# Side-chain substitutions in a minibinder for DNA polymerase III subunit chi

The target was DNA polymerase III subunit chi from Neisseriales.

Target sequence: MTQIDFYHHVADPAGFACRLAATVIRHGERLTVLLADEAALAGFDTRLWSFPPQGFVPHVRLDDPLAAETPVLLTTALPATPVTGVLLNLSLGEPANFTAYPRILEIVGEDDAQLARARDVARAYKRAGLDTTYHDMAGR

Starting binder sequence: QSEENVRLMAKIVALKVNKAKSDEEIIEHVDHLAKQLRNLTAKEALIGYEVFKEYVKPSKLVNKLLDELEAMVEEMEKEEAAQ

Predicted complex (target, then binder):
């Protein structure tokens, strides 16, 4: 059954997402990052390239010829066949077909819009009966 | 980072350089690679340089940047030997 991890009280969601990507690949896992649109994907790609303190975070788009070899994959749309590994949801709502994924990570920033989005997404996961864990990131 | 991640990152940057639309974009990608290699051991940086050289398309600009990357790796080797 899908495991949901909410990281909340996050002051810098994009920076935290970069730290999550680095952590996931250090543990030998693959990460797919779902972004809301092409502008959001380009912004995160730039942020991830500018993330030098943790070493290399190899990443390409999900449709890149190197995708099979690359531990961090970026996309704006999930394929019909679920990707393997961890899914990081940076889109505006819950992922399509989210019960097909073994683990989904959610980041909740501090502004009202992000809080409202998080409540809607959490409600969708709760209606599906999913196991949800909350991680308080205040001061971290 | 593992040597495998270094090889993959260098290959990814080479392909970004090959697709770049301007000299400024090329310089920016190579600068990012150089900064990341600087954070590694000299052995790992050499691996990254050699993979980047293998996959990047040659040009006058790229060859100049390759010379600069090579010099940087040689400097890192000297620094480690002096420790």
């Amino acid at each position: 059954m899908t495991q949901i991890d909410f990281y909340h009280h996050v002051a810098d969601p994009a920076g935290f997402a970069c730290r999550l990507a680095a952590t996931v690949i250090r543990h030998g896992e693959r990460l797919t990052v779902l972004l809301a649109d092409e502008a959001a994907l380009a912004g995160f790609d730039t942020r991830l390239w500018s993330f030098p303190p943790q070493g290399f975070v190899p990443h390409v788009r999900l449709d890149d010829p190197l995708a099979a070899e690359t531990p961090v994959l970026l996309t704006t749309a999930l394929p019909a066949t679920p990707v393997t590994g961890v899914l990081l949801n940076l889109s505006l709502g819950e992922p399509a077909n989210f019960t097909a994924y073994p683990r989904i990570l959610e980041i909740v920033g501090e502004d009202d819009a992000q809080l409202a989005r998080a409540r809607d997404v959490a409600r969708a996961y709760k209606r599906a009966g999913l196991d949800t864990t909350y991680h308080d990131m205040a001061g971290r | 980072q593992s040597e495998e991640n270094v090889r993959l990152m260098a290959k990814i940057v080479a392909l970004k350089v090959n697709k770049a639309k301007s000299d400024e974009e090329i310089i920016e990608h190579v600068d990012h690679l150089a900064k990341q290699l600087r954070n590694l051991t000299a052995k790992e940086a050499l691996i990254g340089y050699e993979v980047f050289k293998e996959y990047v398309k040659p040009s006058k600009l790229v060859n100049k940047l390759l010379d600069e990357l090579e010099a940087m790796v040689e400097e890192m080797e000297k620094e480690e030997a002096a420790q």

All structures and binding effects described here were computed, not measured.

## I to F at position 12

Relative to the starting design, the first incumbent, I to F at position 12 was predicted to disfavor complex formation. I12, in the binder's first helix, had rested against the target's P58 and V60. The phenylalanine candidate could not be placed reliably, so it is only an inference that the ring was too bulky for this spot.

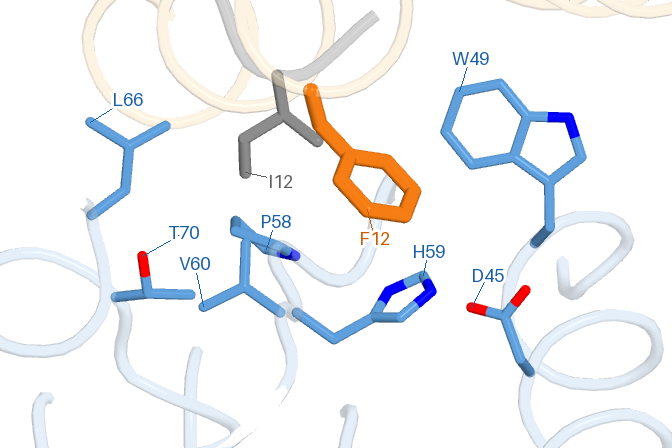
I to F at position 12, with the old side chain gray, the new one orange, and target D45, W49, P58, H59, V60, L66 and T70 blue. In every panel, a dashed line is a polar contact in that particular model; the text goes by what most predictions agree on, which may be fewer bonds.

## R to K at position 38

As far as predicted binding went, R to K at position 38 was neutral. Both side chains are positively charged, and neither made steady contact with the target from this site in helix 2. Binder M9 lost its contact with target W49 at no apparent cost, and the incumbent stayed.

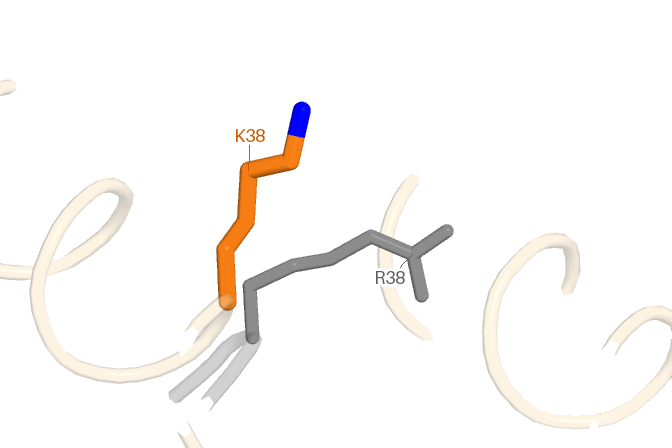
R to K at position 38, with no target residue near enough to draw.

## K to M at position 16

The K to M change at position 16 was predicted to hurt binding badly. K16, in helix 1, had lain against target W49. Methionine offers a similarly long chain without the charge, which suggests that the charge mattered, though the candidate gave no trustworthy pose to confirm this.

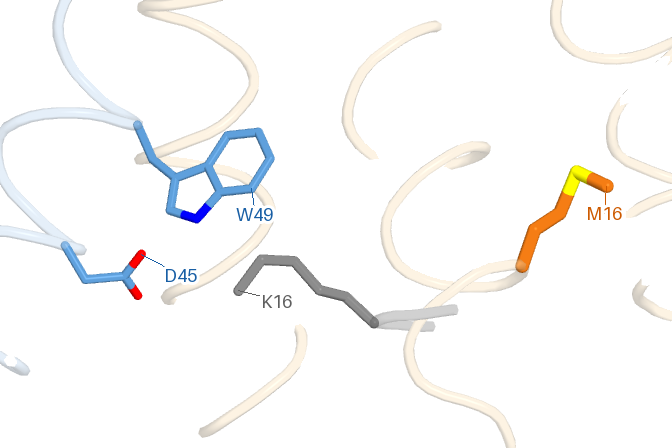
K to M at position 16, laid onto the earlier design's pose, with target D45 and W49.

## L to K at position 15

Predicted affinity after L to K at position 15 was essentially unchanged. This helix 1 position traded hydrophobic packing against target L66 for a salt bridge with target D64. The two interactions may have been of similar worth, and leucine was retained.

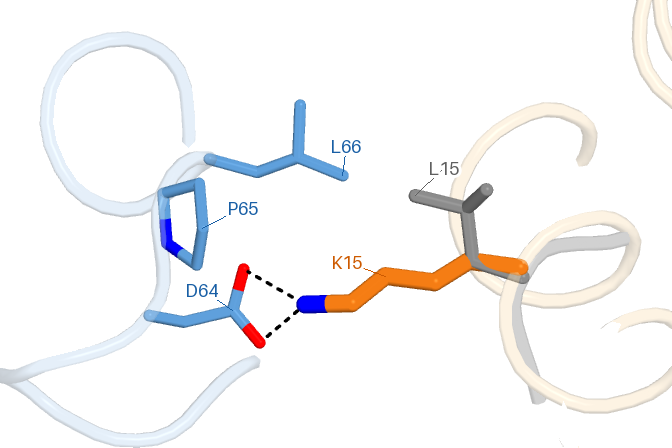
L to K at position 15, with target D64, P65 and L66.

## E to K at position 54

Relative to the incumbent, E to K at position 54 seemed to leave modelled complex formation unaffected. Neither residue engaged the target steadily from this part of helix 3, which probably explains why even a charge reversal made little difference. It was not carried forward.

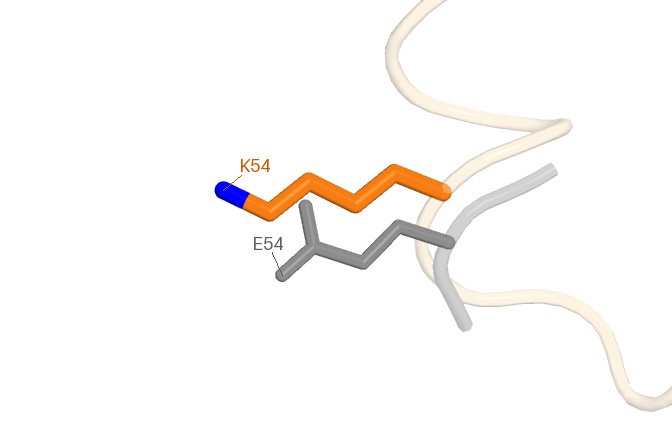
E to K at position 54, with no target residue within drawing range.

## N to I at position 39

For computed binding, N to I at position 39 was neutral. The asparagine in helix 2 had only grazed target P52, and isoleucine brushed P52 and G55 just as lightly, presumably burying little of its hydrophobic surface. Binder M9 again slipped off target W49, and the incumbent stood.

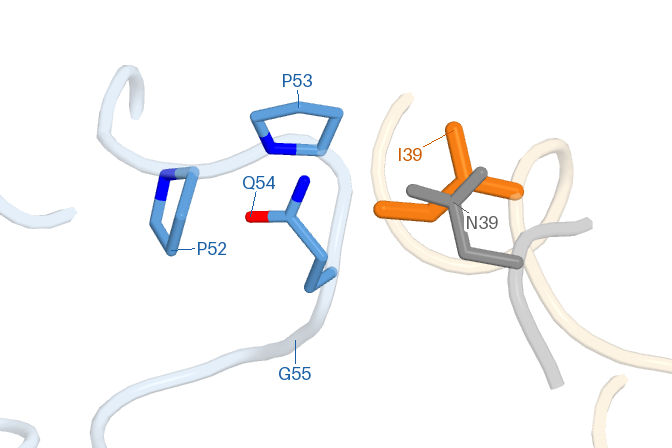
N to I at position 39, with target P52, P53, Q54 and G55.

## K to F at position 35

The K to F change at position 35 was predicted to help binding, and this candidate became the incumbent. Lysine had found no steady partner, whereas phenylalanine reached from helix 2 to the target's S50 and P52. Aromatic rings pack well against proline, and that gain apparently outweighed the lost contact between binder I12 and target P58.

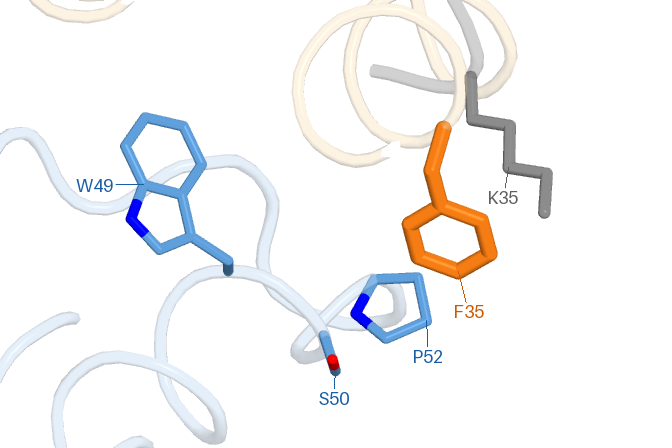
K to F at position 35, with target W49, S50 and P52.

## Q to L at position 36

Predicted affinity after Q to L at position 36 was reduced. In the incumbent, this helix 2 glutamine had hydrogen-bonded to the backbone of target W49 while leaning on target F56. Leucine kept the F56 contact but had no polar group for the bond, a likely cause of the decline. Binder F35 also exchanged target S50 for P53.

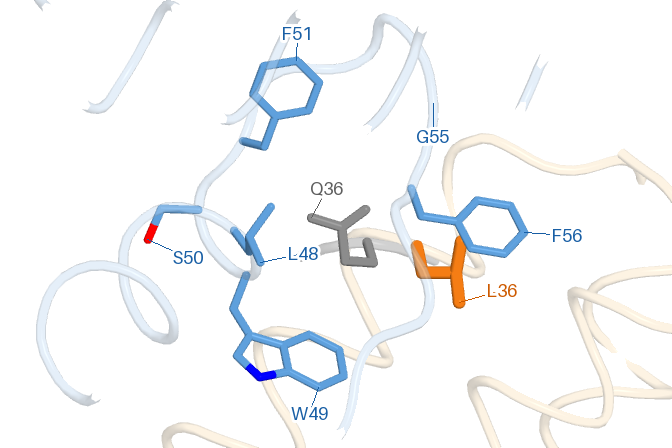
Q to L at position 36, with target L48, W49, S50, F51, G55 and F56.

## H to S at position 32

Compared with the incumbent, H to S at position 32 was expected to disfavor complex formation. The histidine ring in helix 2 had sat against target W49. Serine scarcely reached the tryptophan, suggesting that this position needed a larger side chain to cover it.

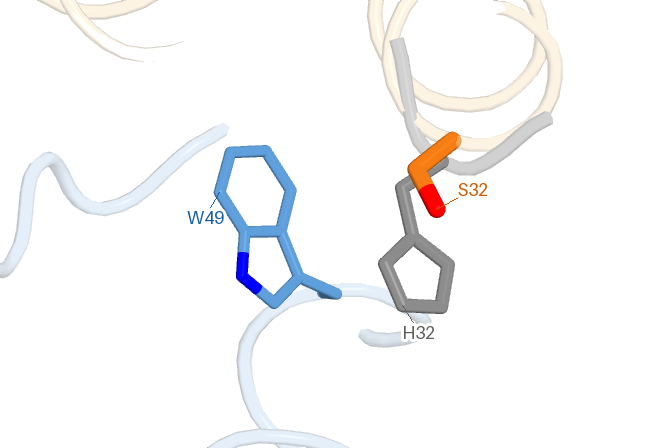
H to S at position 32, with target W49.

## M to Y at position 9

As far as modelled binding went, M to Y at position 9 was detrimental. Both residues met target W49 and F56 from helix 1. Binder K11 gained a salt bridge to target E69 and binder I12 regained target P58, but binder F35 lost target S50. The rigid ring may have nudged the binder into a poorer overall fit.

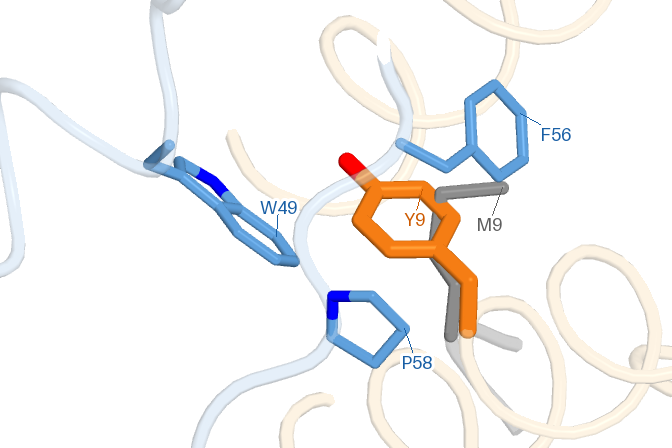
M to Y at position 9, with target W49, F56 and P58.

## F to W at position 35

The F to W change at position 35 hurt predicted binding. Tryptophan held on to target P52 but lost S50, while binder I12 recovered target P58. The larger indole seemingly fitted this surface less well than the phenyl ring, so F35 remained.

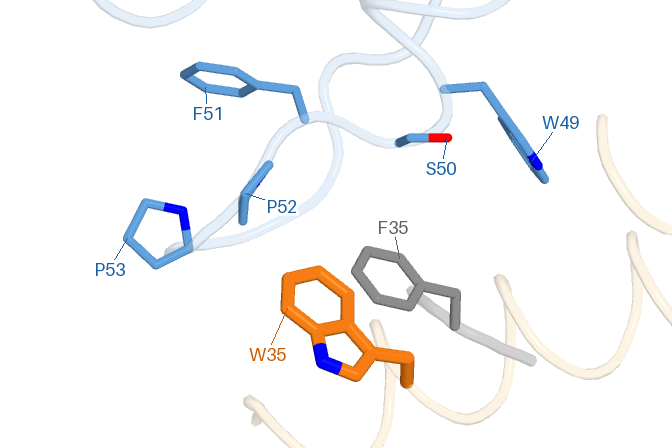
F to W at position 35, with target W49, S50, F51, P52 and P53.

## M to S at position 9

Computed affinity after M to S at position 9 was improved, and S9 joined F35 in the incumbent. Despite its size, serine still contacted target W49 and F56. Binder I12 returned to target P58, and binder L33 and L37 settled against target F56. A smaller residue here plausibly let both helices sit closer to the target.

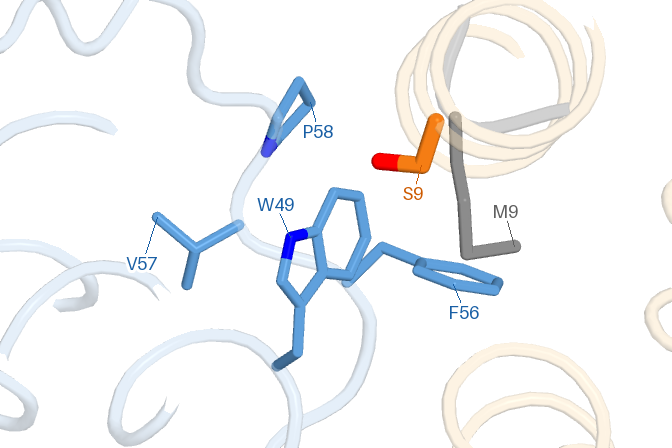
M to S at position 9, with target W49, F56, V57 and P58.

## S to E at position 9

Relative to the new incumbent, S to E at position 9 was predicted to strongly disfavor complex formation. Glutamate kept target F56 but lost W49, and a longer, charged side chain was probably costly in such hydrophobic surroundings.

Elsewhere, binder K16 gave up the salt bridge it had been making with target D45 and lay against W49 instead. Binder L33 and F35 lost target F56 and S50, respectively. New contacts from binder K11 to target L66 and E69 did not compensate.

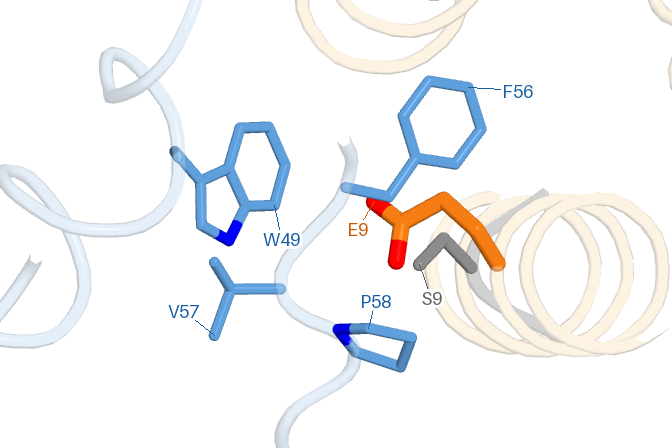
S to E at position 9, with target W49, F56, V57 and P58.

## S to W at position 9

In terms of predicted binding, S to W at position 9 was highly detrimental. Tryptophan spread beyond target W49 and F56 to V57, P58 and H59, and binder N39 picked up target P53. Yet the binder's K16, L33 and F35 were disturbed just as they had been with glutamate. The big ring appeared to make its own contacts at the expense of the wider interface.

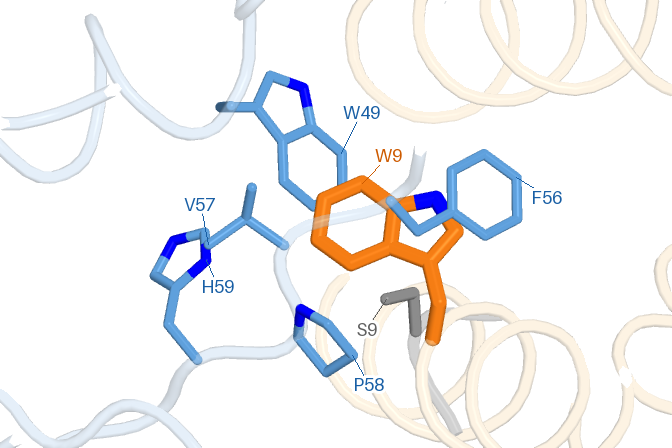
S to W at position 9, with target W49, F56, V57, P58 and H59.

## K to F at position 16

The K to F change at position 16 was computed to hurt binding. The salt bridge with target D45 gave way to glancing contacts with target W49 and D64, and binder S9 lost W49 too. Together with the methionine candidate, this pointed to a need for positive charge that hydrophobic bulk could not meet.

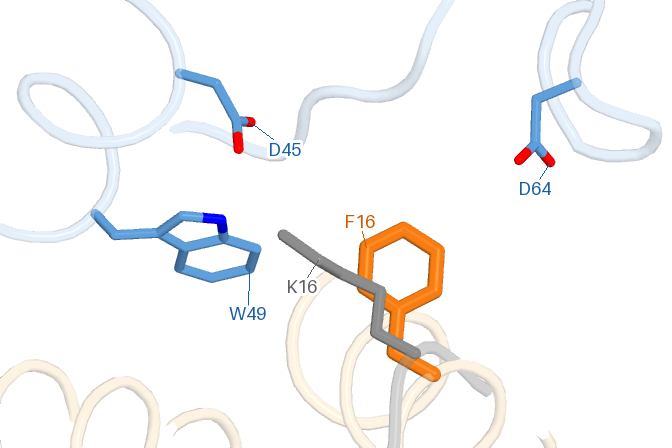
K to F at position 16, with target D45, W49 and D64.

## Q to T at position 36

Modelled affinity after Q to T at position 36 was about the same, so glutamine stayed. Threonine no longer packed against target W49, and binder F35 lost target P52. However, T36 preserved both the F56 contact and the hydrogen bond to the W49 backbone. That bond may be why threonine was tolerated where leucine was not.

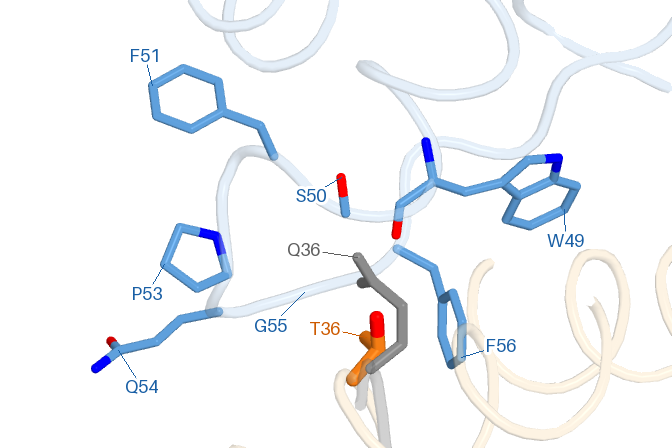
Q to T at position 36, with target W49, S50, F51, P53, Q54, G55 and F56.

## L to G at position 40

Relative to the incumbent, L to G at position 40 was predicted to strongly favor complex formation, and the substitution was kept. L40, in a binder loop, had pressed against target F56, which glycine hardly touched.

Binder N5 now packed against F56 and hydrogen-bonded to its backbone, and binder Q1 bonded to the backbone of target I25, although binder S9 and L33 lost F56. Removing the side chain may have relieved crowding, or glycine's flexibility may have let the loop adopt a more suitable shape.

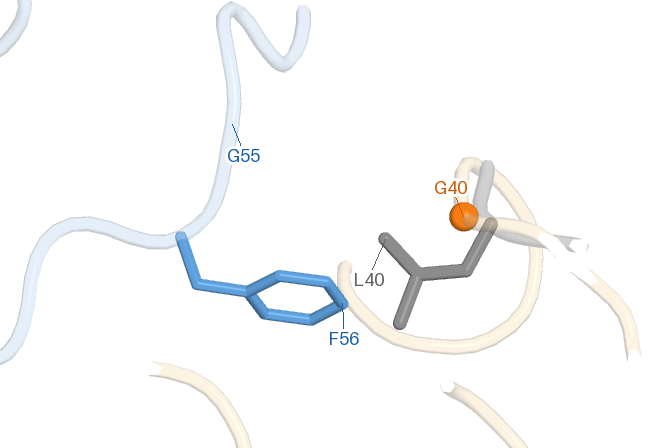
L to G at position 40, with target G55 and F56.

## I to Y at position 12

As far as computed binding went, I to Y at position 12 was severely detrimental. In the incumbent, isoleucine nestled among target W49, P58 and V60. Tyrosine, like phenylalanine before it, yielded no dependable pose. Its contacts were therefore unknown, but both results were consistent with a site too tight for an aromatic ring.

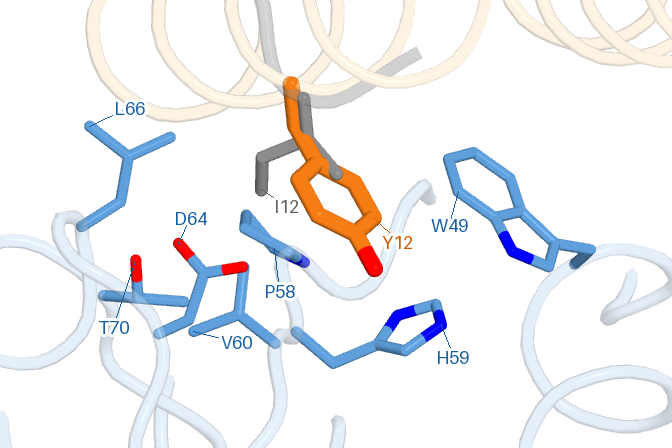
I to Y at position 12, with target W49, P58, H59, V60, D64, L66 and T70.

## V to I at position 13

The V to I change at position 13 was neutral for predicted binding. Both branched side chains touched target W49 from helix 1, and the extra carbon seemed to add nothing. Valine was retained.

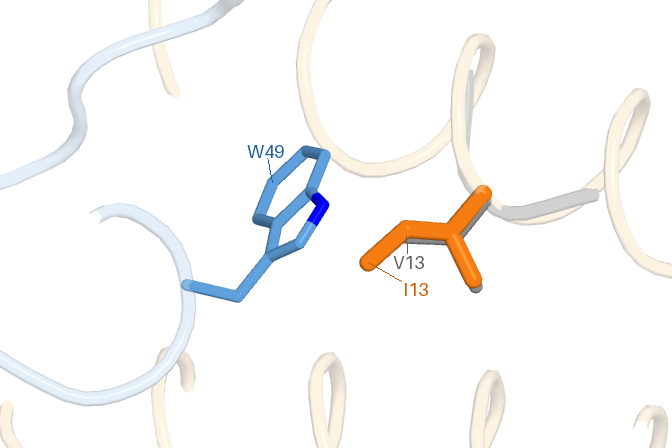
V to I at position 13, with target W49.

## The final design

The best design in the series combined M to S at position 9, K to F at position 35 and L to G at position 40. Its predicted binding was far better than the starting design's, and its interface was modelled with confidence.

Final binder sequence: QSEENVRLSAKIVALKVNKAKSDEEIIEHVDHLAFQLRNGTAKEALIGYEVFKEYVKPSKLVNKLLDELEAMVEEMEKEEAAQ

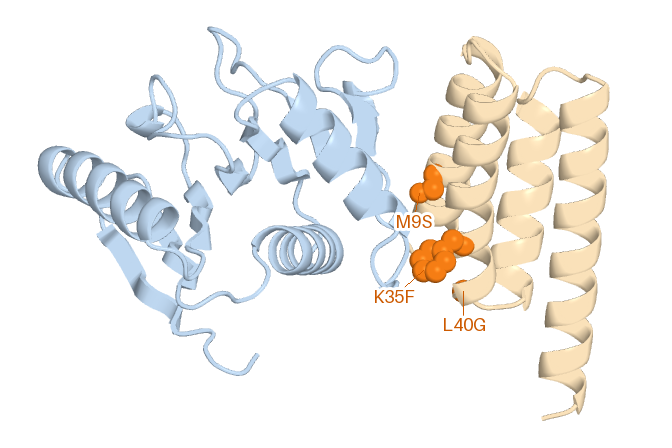
The whole final complex, with the target pale blue, the binder pale orange and the side chains that differ from the start as orange spheres.

## What this target wants from a binder

The predictions favored two helices fitted closely around the target's W49, F56 and P58. On binder helix 1, that meant a small serine at position 9, an aliphatic isoleucine at 12, and a lysine at 16 to pair with target D45. The binder's V6, L8, V13 and L15 supplied further packing, while its Q1 and N5 bonded to the target backbone.

On helix 2, the models preferred histidine at 32 against target W49, phenylalanine at 35 against target S50 and the nearby prolines, and glutamine or threonine at 36 to hydrogen-bond to the W49 backbone. In the following loop, they much preferred glycine to leucine at 40. The substitutions tried at binder positions 13, 15, 38, 39 and 54 made little difference.

The predictions argued against bulky or acidic residues at binder position 9, aromatic rings at 12, hydrophobic replacements at 16 and 36, serine at 32 and tryptophan at 35. Overall, they favored side chains sized to leave room for their neighbors, with the salt bridge and backbone hydrogen bonds intact.